Interviewer: Which surface of the target does the binder cover?

Designer: The target is a phenylacetic acid degradation protein from Bacteroidota. The binder, a nanobody, lies across a patch of strands and neighbouring loops, where valines and a phenylalanine sit among lysines and acidic residues. Every structure and every effect on binding described here comes from computation, with no measurement behind it.

Interviewer: Here are the sequences, each numbered sequentially rather than by an antibody scheme.

Target: MEDRLKRLEQILKKDRFANHNEIRLVSVGIGTAVAEMPVSEKHLNGVNIIQGGALFTLADFAFAAASNSHGRIAVATQANITFFKGISSGKLTAVAKELNSGKTLSHYSVDIVDEKGVKIAYFTGAAFLKGEY

Starting nanobody: DVQLVESGGGSVQAGGSLRLSCAASGRTFSIFVMAWFRQAPGKEREFVVAIIREVSYASYADSVKGRFTISVDNAKDTVYLQMNSLKPEDTAVYYCAAGDDPDALDEEDFYWGLGTQVTVSS

Modelled complex:
Amino acid sequence: MEDRLKRLEQILKKDRFANHNEIRLVSVGIGTAVAEMPVSEKHLNGVNIIQGGALFTLADFAFAAASNSHGRIAVATQANITFFKGISSGKLTAVAKELNSGKTLSHYSVDIVDEKGVKIAYFTGAAFLKGEY
Amino acid sequence: DVQLVESGGGSVQAGGSLRLSCAASGRTFSIFVMAWFRQAPGKEREFVVAIIREVSYASYADSVKGRFTISVDNAKDTVYLQMNSLKPEDTAVYYCAAGDDPDALDEEDFYWGLGTQVTVSS
């Protein structure tokens, strides 16, 4: 169990797209994950607020960590994000939590918050569960 | 629907320590985040620390990192702020705040306590 989480952490640290966005895995547990992303100029849209795709990428990264934490391969099949608030700076934290895990499908939520814990976005994801890894 | 009661404030000399408590009551099961803010006379309220309860993940203002530590007792719906190496500039009224899931879209939407005074003398 713990060896699988350590392997998952190592795989996630090699995610080139997450690294390009400066996304850092803070922790992963069984059905949970916490990730962080500093907001810098490369994350901003043409009106100097955070780009929706950057928020999606952060949430999706935390979702992947949480959904793959049970030792089964989890492949994302659906994702939805709701944007609550624009920001232009600071550090964002994504908190992924398991909502449900059945035989073939699992569901997760991800809250993205600022440093004060104020909600910035909300993500839900569904994953199809495949064989063990 | 949520009541927050701070305690543990007082007077201390510089270099000393204090421990603040904030007990939440009411509809506490939906509280996502608990936080401490402070306000010195004539200044705007400033952020000190927040903790996301379920994962015990804390975020600190730079001015208090290394000196202050937040912890949570989820069974008692209570957070604690251990304040070490206190400085005169830490003098303020300290407010506990709580953000509700899913409605915490601004800090003004948090539930707020009435505050507890901390005074640090030279």

How do the two meet at the start?

Designer: The binder's CDR2 loop covers the strands, with Ile52, Val55 and Tyr57 against target valines. In CDR1, Phe32 rests on the target's Asp111, Val113 and Lys119. The binder's Phe37, Phe47 and Ala50 gather around target Lys116, while acidic residues in CDR3 pair with target Lys85, Lys116 and Lys119. This is the working design until an edit improves on it.

Interviewer: What does changing alanine 104 to tyrosine do in CDR3?

Designer: Predicted binding is essentially unchanged, so the edit is not kept. Ala104 makes a backbone-to-backbone hydrogen bond with target Lys119. The tyrosine instead bonds to the backbone of target Gly117 and lies against Gly117, Val118 and Lys119, while the binder's Phe32 trades target Lys119 for Val95. The gains and losses may simply cancel.

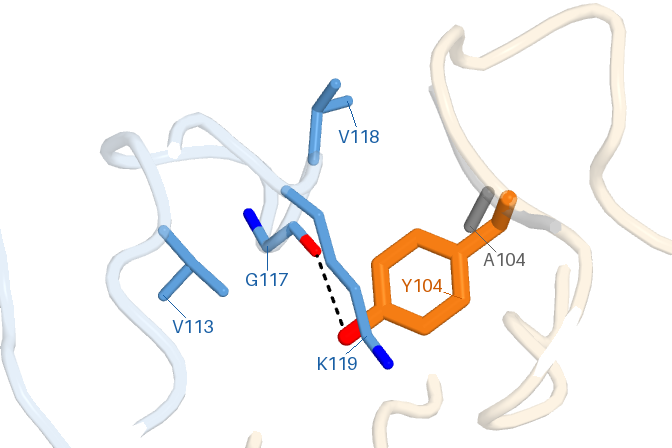
Alanine 104 to tyrosine, with the old side chain in gray, the new one in orange, and target Val113, Gly117, Val118 and Lys119 in blue. These views use one predicted model apiece and draw its polar contacts as dashes; the text counts only contacts that most of the models share.

Interviewer: And valine 55 to leucine, in CDR2?

Designer: That greatly reduces predicted binding. Val55 nestles against target Val34 and Val95, whereas the leucine design cannot be placed reliably on the target. Both residues are hydrophobic, so the likely issue is shape: a short, branched side chain may fit these strands where a longer one does not. Valine stays.

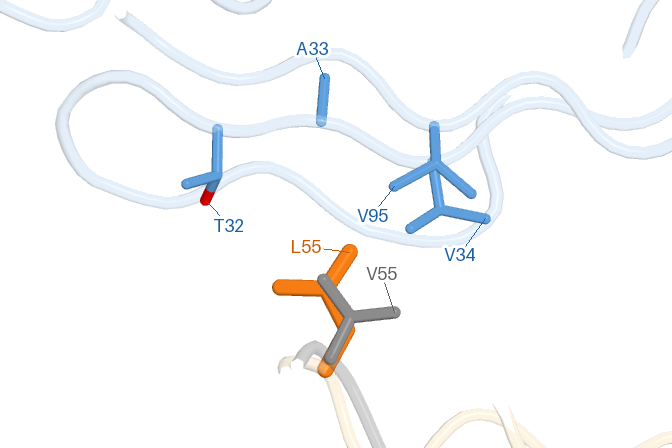
Valine 55 to leucine, beside target Thr32, Ala33, Val34 and Val95.

Interviewer: What about phenylalanine 110 to tryptophan, in CDR3?

Designer: Predicted binding is improved, and this becomes the working design. Phe110 rests on target Val118, and the larger tryptophan covers Gly117 as well. Glycine leaves its backbone exposed, which plausibly suits a broad, flat ring. Elsewhere, the binder's Tyr57 gains a hydrogen bond to target Thr93, so some of the benefit may be indirect.

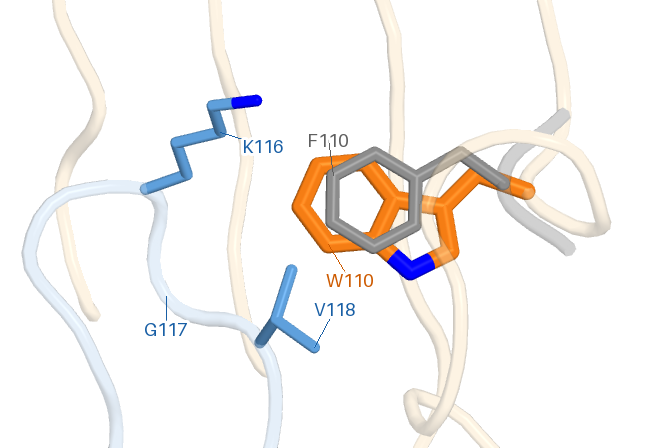
Phenylalanine 110 to tryptophan, with target Lys116, Gly117 and Val118.

Interviewer: How does serine 59 to arginine fare in CDR2?

Designer: Predicted binding is sharply reduced, so serine is retained. Ser59 sits against target Glu115 and hydrogen-bonds to its backbone. With arginine, no trustworthy arrangement of the complex emerges. A positive charge near a glutamate sounds attractive, but this close approach to the backbone probably needs a small side chain.

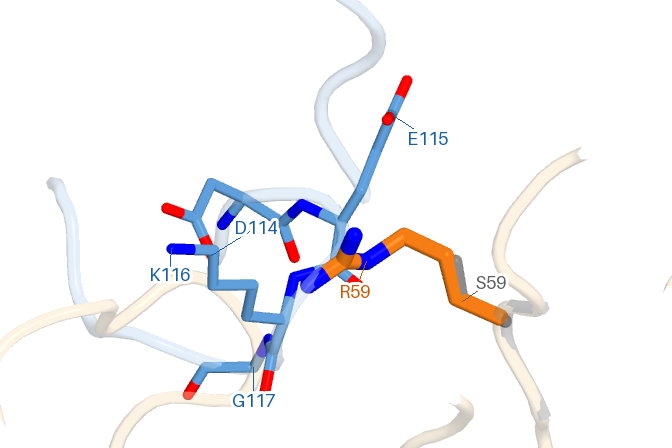
Serine 59 to arginine, overlaid on the earlier design's pose, with target Asp114, Glu115, Lys116 and Gly117.

Interviewer: With Trp110 in place, what does alanine 104 to tyrosine do?

Designer: It improves predicted binding, and Tyr104 joins the working design. In this background Ala104 only grazes target Val118 and Lys119, so there is little to give up. The tyrosine settles against target Phe84, taking that contact over from the binder's Leu105. Ring-against-ring packing may explain the gain, since the earlier tyrosine design lacks it. The same edit can behave differently once another position has changed.

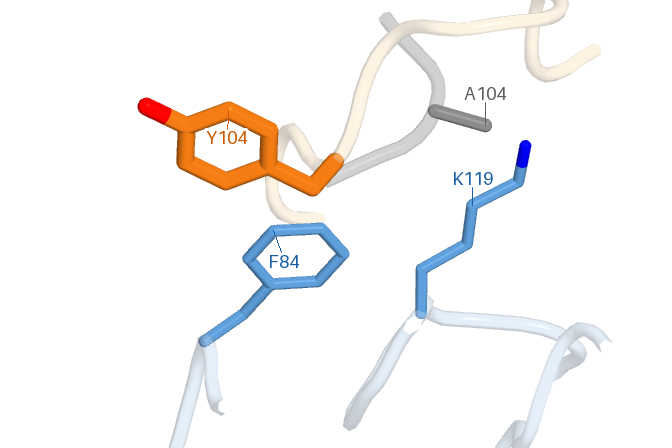
Alanine 104 to tyrosine, with target Phe84 and Lys119.

Interviewer: What comes of aspartate 106 to serine, also in CDR3?

Designer: Predicted binding is reduced, and the edit is dropped. Asp106 forms a salt bridge with target Lys85, while serine only brushes Lys85 and Val118. Serine is polar but uncharged, so losing the charge pair is the likely cost.

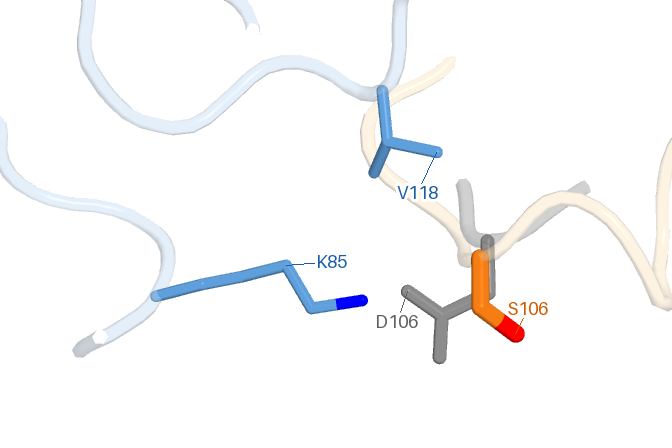
Aspartate 106 to serine, near target Lys85 and Val118.

Interviewer: And next door, leucine 105 to tyrosine?

Designer: This design has reduced predicted binding, so leucine stays. Leu105 makes only glancing contact with target Val118, and tyrosine just skims Lys85 and Val118. The added ring finds no real partner, but the contacts do not explain why it does harm.

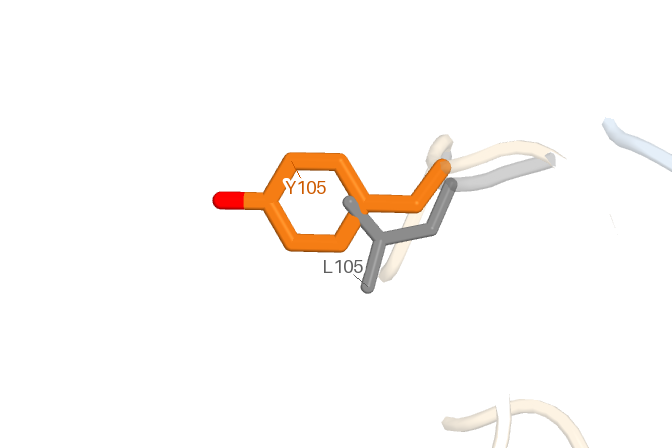
Leucine 105 to tyrosine, with no target residue near enough to be drawn.

Interviewer: What happens with aspartate 106 to valine?

Designer: The reduction in predicted binding is large, and Asp106 is kept. Valine hardly reaches target Lys85 and cannot form the salt bridge. The binder's Tyr104 also gives up target Phe84 to Leu105. Serine and valine both remove the charge, and this extra rearrangement in CDR3 may be why valine costs more.

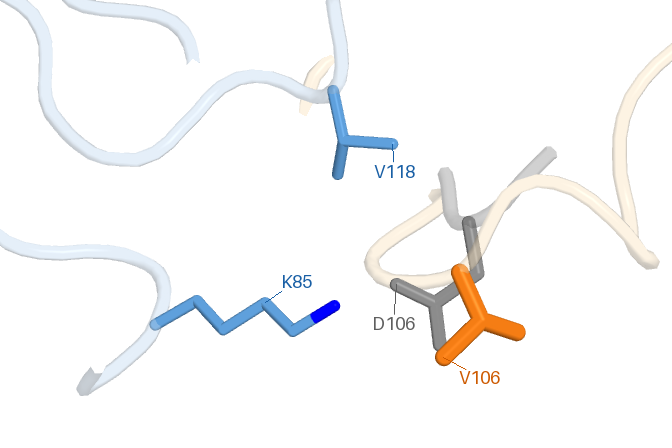
Aspartate 106 to valine, near target Lys85 and Val118.

Interviewer: Back in CDR2, what about alanine 50 to glutamine?

Designer: Predicted binding is strongly reduced, so alanine remains. Glutamine keeps alanine's contact with target Lys116 and adds a hydrogen bond to the backbone of Glu115, and the binder's Asp101 gains a backbone hydrogen bond to target Lys119. However, the binder's Ser59 loses its own bond to the Glu115 backbone, Phe47 comes away from that glutamate, and Tyr57 loses its bond to target Thr93. The longer side chain seems to make its new bond at its neighbours' expense.

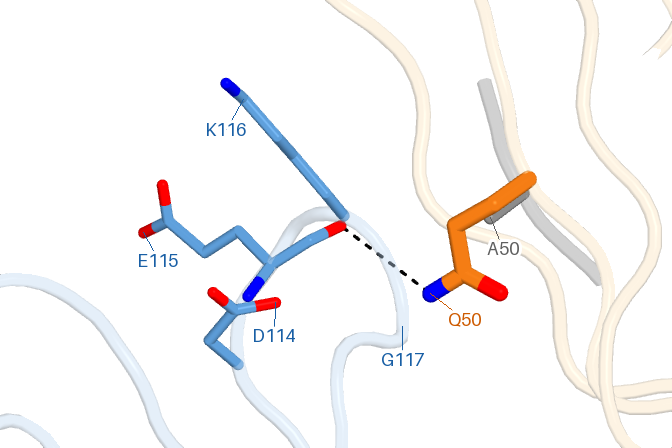
Alanine 50 to glutamine, with target Asp114, Glu115, Lys116 and Gly117.

Interviewer: How does tryptophan 110 to arginine turn out?

Designer: It reduces predicted binding severely and is not carried forward. Tryptophan covers target Gly117 and Val118, while the arginine design has no dependable placement from which to read contacts. Since phenylalanine also fits here, the spot appears to prefer an aromatic face to a flexible, charged chain.

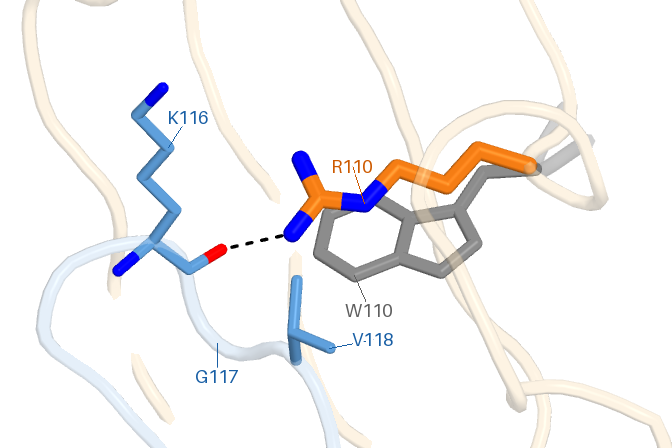
Tryptophan 110 to arginine, with target Lys116, Gly117 and Val118.

Interviewer: And phenylalanine 32 to tryptophan, in CDR1?

Designer: Predicted binding is greatly reduced, and Phe32 stays. Both rings lie against target Asp111, Val113 and Lys119, so the contacts offer no explanation. The larger ring may fit the same space less comfortably.

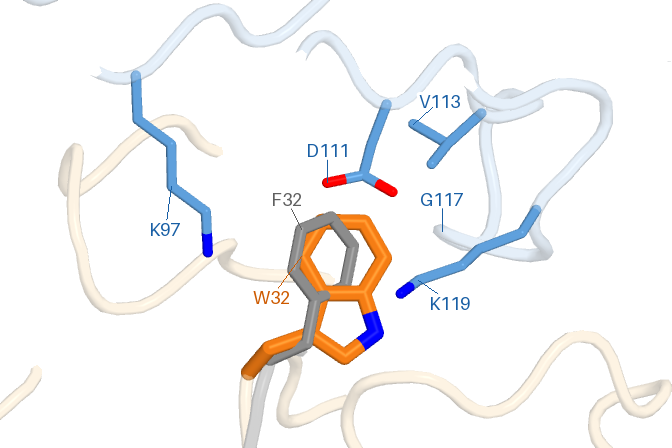
Phenylalanine 32 to tryptophan, among target Lys97, Asp111, Val113, Gly117 and Lys119.

Interviewer: What does aspartate 101 to proline do in CDR3?

Designer: It reduces predicted binding, so the working design keeps aspartate. Asp101 forms salt bridges with target Lys97 and Lys119, though it also sits near the like-charged Asp111. Proline removes that repulsion but retains only a faint touch on Lys119. The bridges seem to be worth more than the repulsion costs, and proline may also constrain the loop.

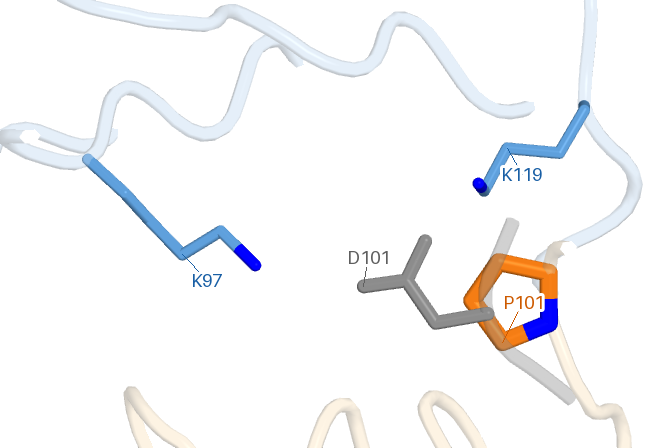
Aspartate 101 to proline, with target Lys97 and Lys119.

Interviewer: What about tyrosine 104 to threonine?

Designer: Here predicted binding is reduced, and tyrosine is retained. Threonine leaves target Phe84 to the binder's Leu105 and lies against target Lys119, bonding backbone to backbone. The binder's Asp101 is no longer close to target Asp111, and its Glu107 stops resting against target Lys116. On balance, the new contacts apparently fail to replace an aromatic ring on Phe84.

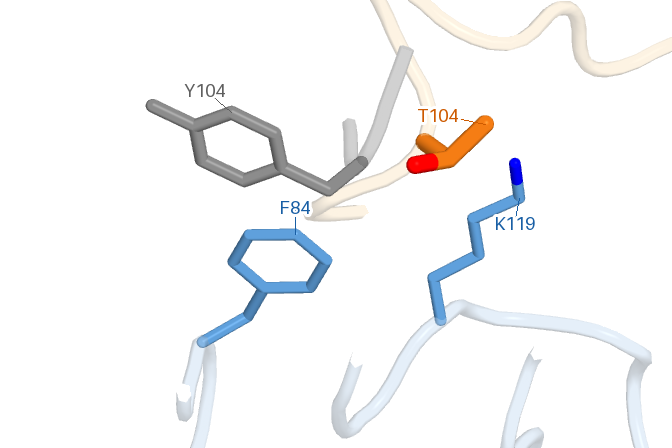
Tyrosine 104 to threonine, with target Phe84 and Lys119.

Interviewer: How does proline 102 to aspartate fare in the same loop?

Designer: Predicted binding is improved, making this the working design. Pro102 scarcely meets target Lys119, and Asp102 has no consistent contact with the target at all. Its neighbour Asp101, though, gains a backbone hydrogen bond to Lys119. Removing proline may let the loop settle better, and extra negative charge may suit the nearby lysines, but this design cannot separate those ideas.

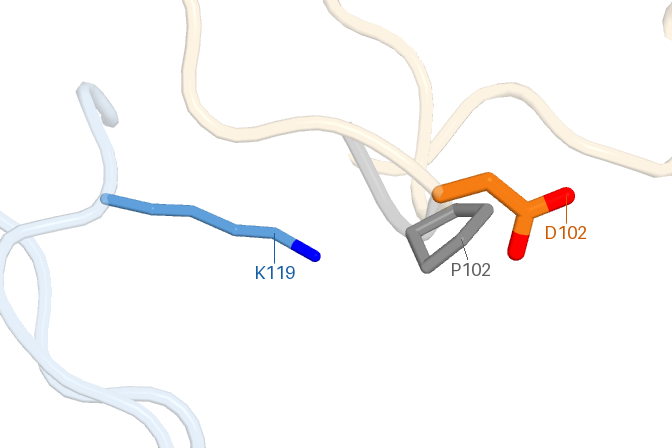
Proline 102 to aspartate, near target Lys119.

Interviewer: And tyrosine 104 to alanine, in that background?

Designer: The edit reduces predicted binding, so Tyr104 stays. The tyrosine now lies against target Phe84 and Lys119 and has a backbone hydrogen bond with Lys85. Alanine touches Lys119 and bonds to its backbone, while the binder's Leu105 takes over Phe84 and the bond to Lys85. As in the threonine design, leucine seems a poorer partner for Phe84 than tyrosine.

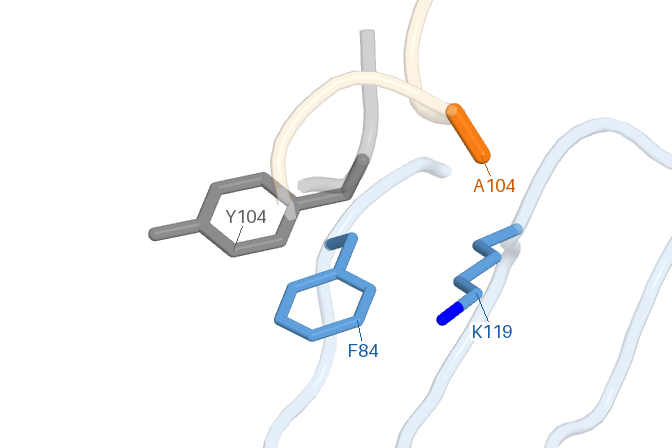
Tyrosine 104 to alanine, with target Phe84 and Lys119.

Interviewer: Which design comes out best overall?

Designer: The one combining phenylalanine 110 to tryptophan, alanine 104 to tyrosine and proline 102 to aspartate, all in CDR3. Its predicted binding is greatly improved over the start, and its interface is modelled with confidence.

Its sequence is: DVQLVESGGGSVQAGGSLRLSCAASGRTFSIFVMAWFRQAPGKEREFVVAIIREVSYASYADSVKGRFTISVDNAKDTVYLQMNSLKPEDTAVYYCAAGDDDDYLDEEDWYWGLGTQVTVSS

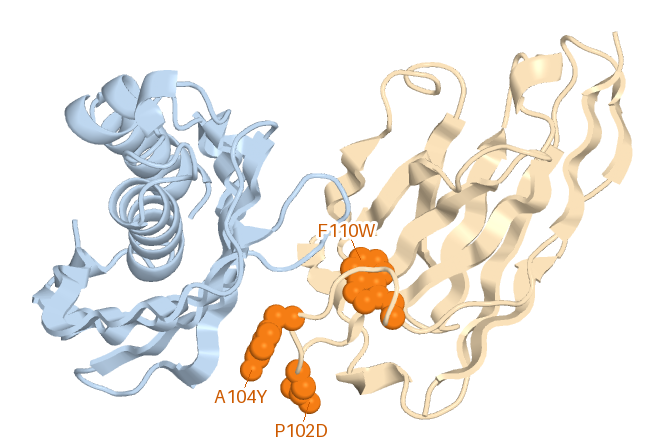
The whole final complex, with the target in pale blue, the binder in pale orange, and the side chains that differ from the start as orange spheres.

Interviewer: So what does this target want from a binder?

Designer: The predictions favor aromatic rings on the target's loops, with Trp110 over Gly117 and Val118 and, once that tryptophan is present, Tyr104 against Phe84. They also favor acidic side chains facing the target's lysines: Asp106 for Lys85, and Asp101 for Lys97 and Lys119. At binder position 102, aspartate is preferred to proline, apparently for an indirect reason. The binder's Phe37, Phe47 and Glu107 surround target Lys116, and its Ile52, Glu54 and Tyr57 cover the strands, though no edit tests those positions.

Where the fit already looks close, the predictions favor keeping the binder's small Ala50 and Ser59, its compact Val55 and the modest ring of Phe32. They argue against extra bulk at those sites, tyrosine at 105, arginine at 110, a small residue in place of Tyr104, and removal of the charge at 101 or 106.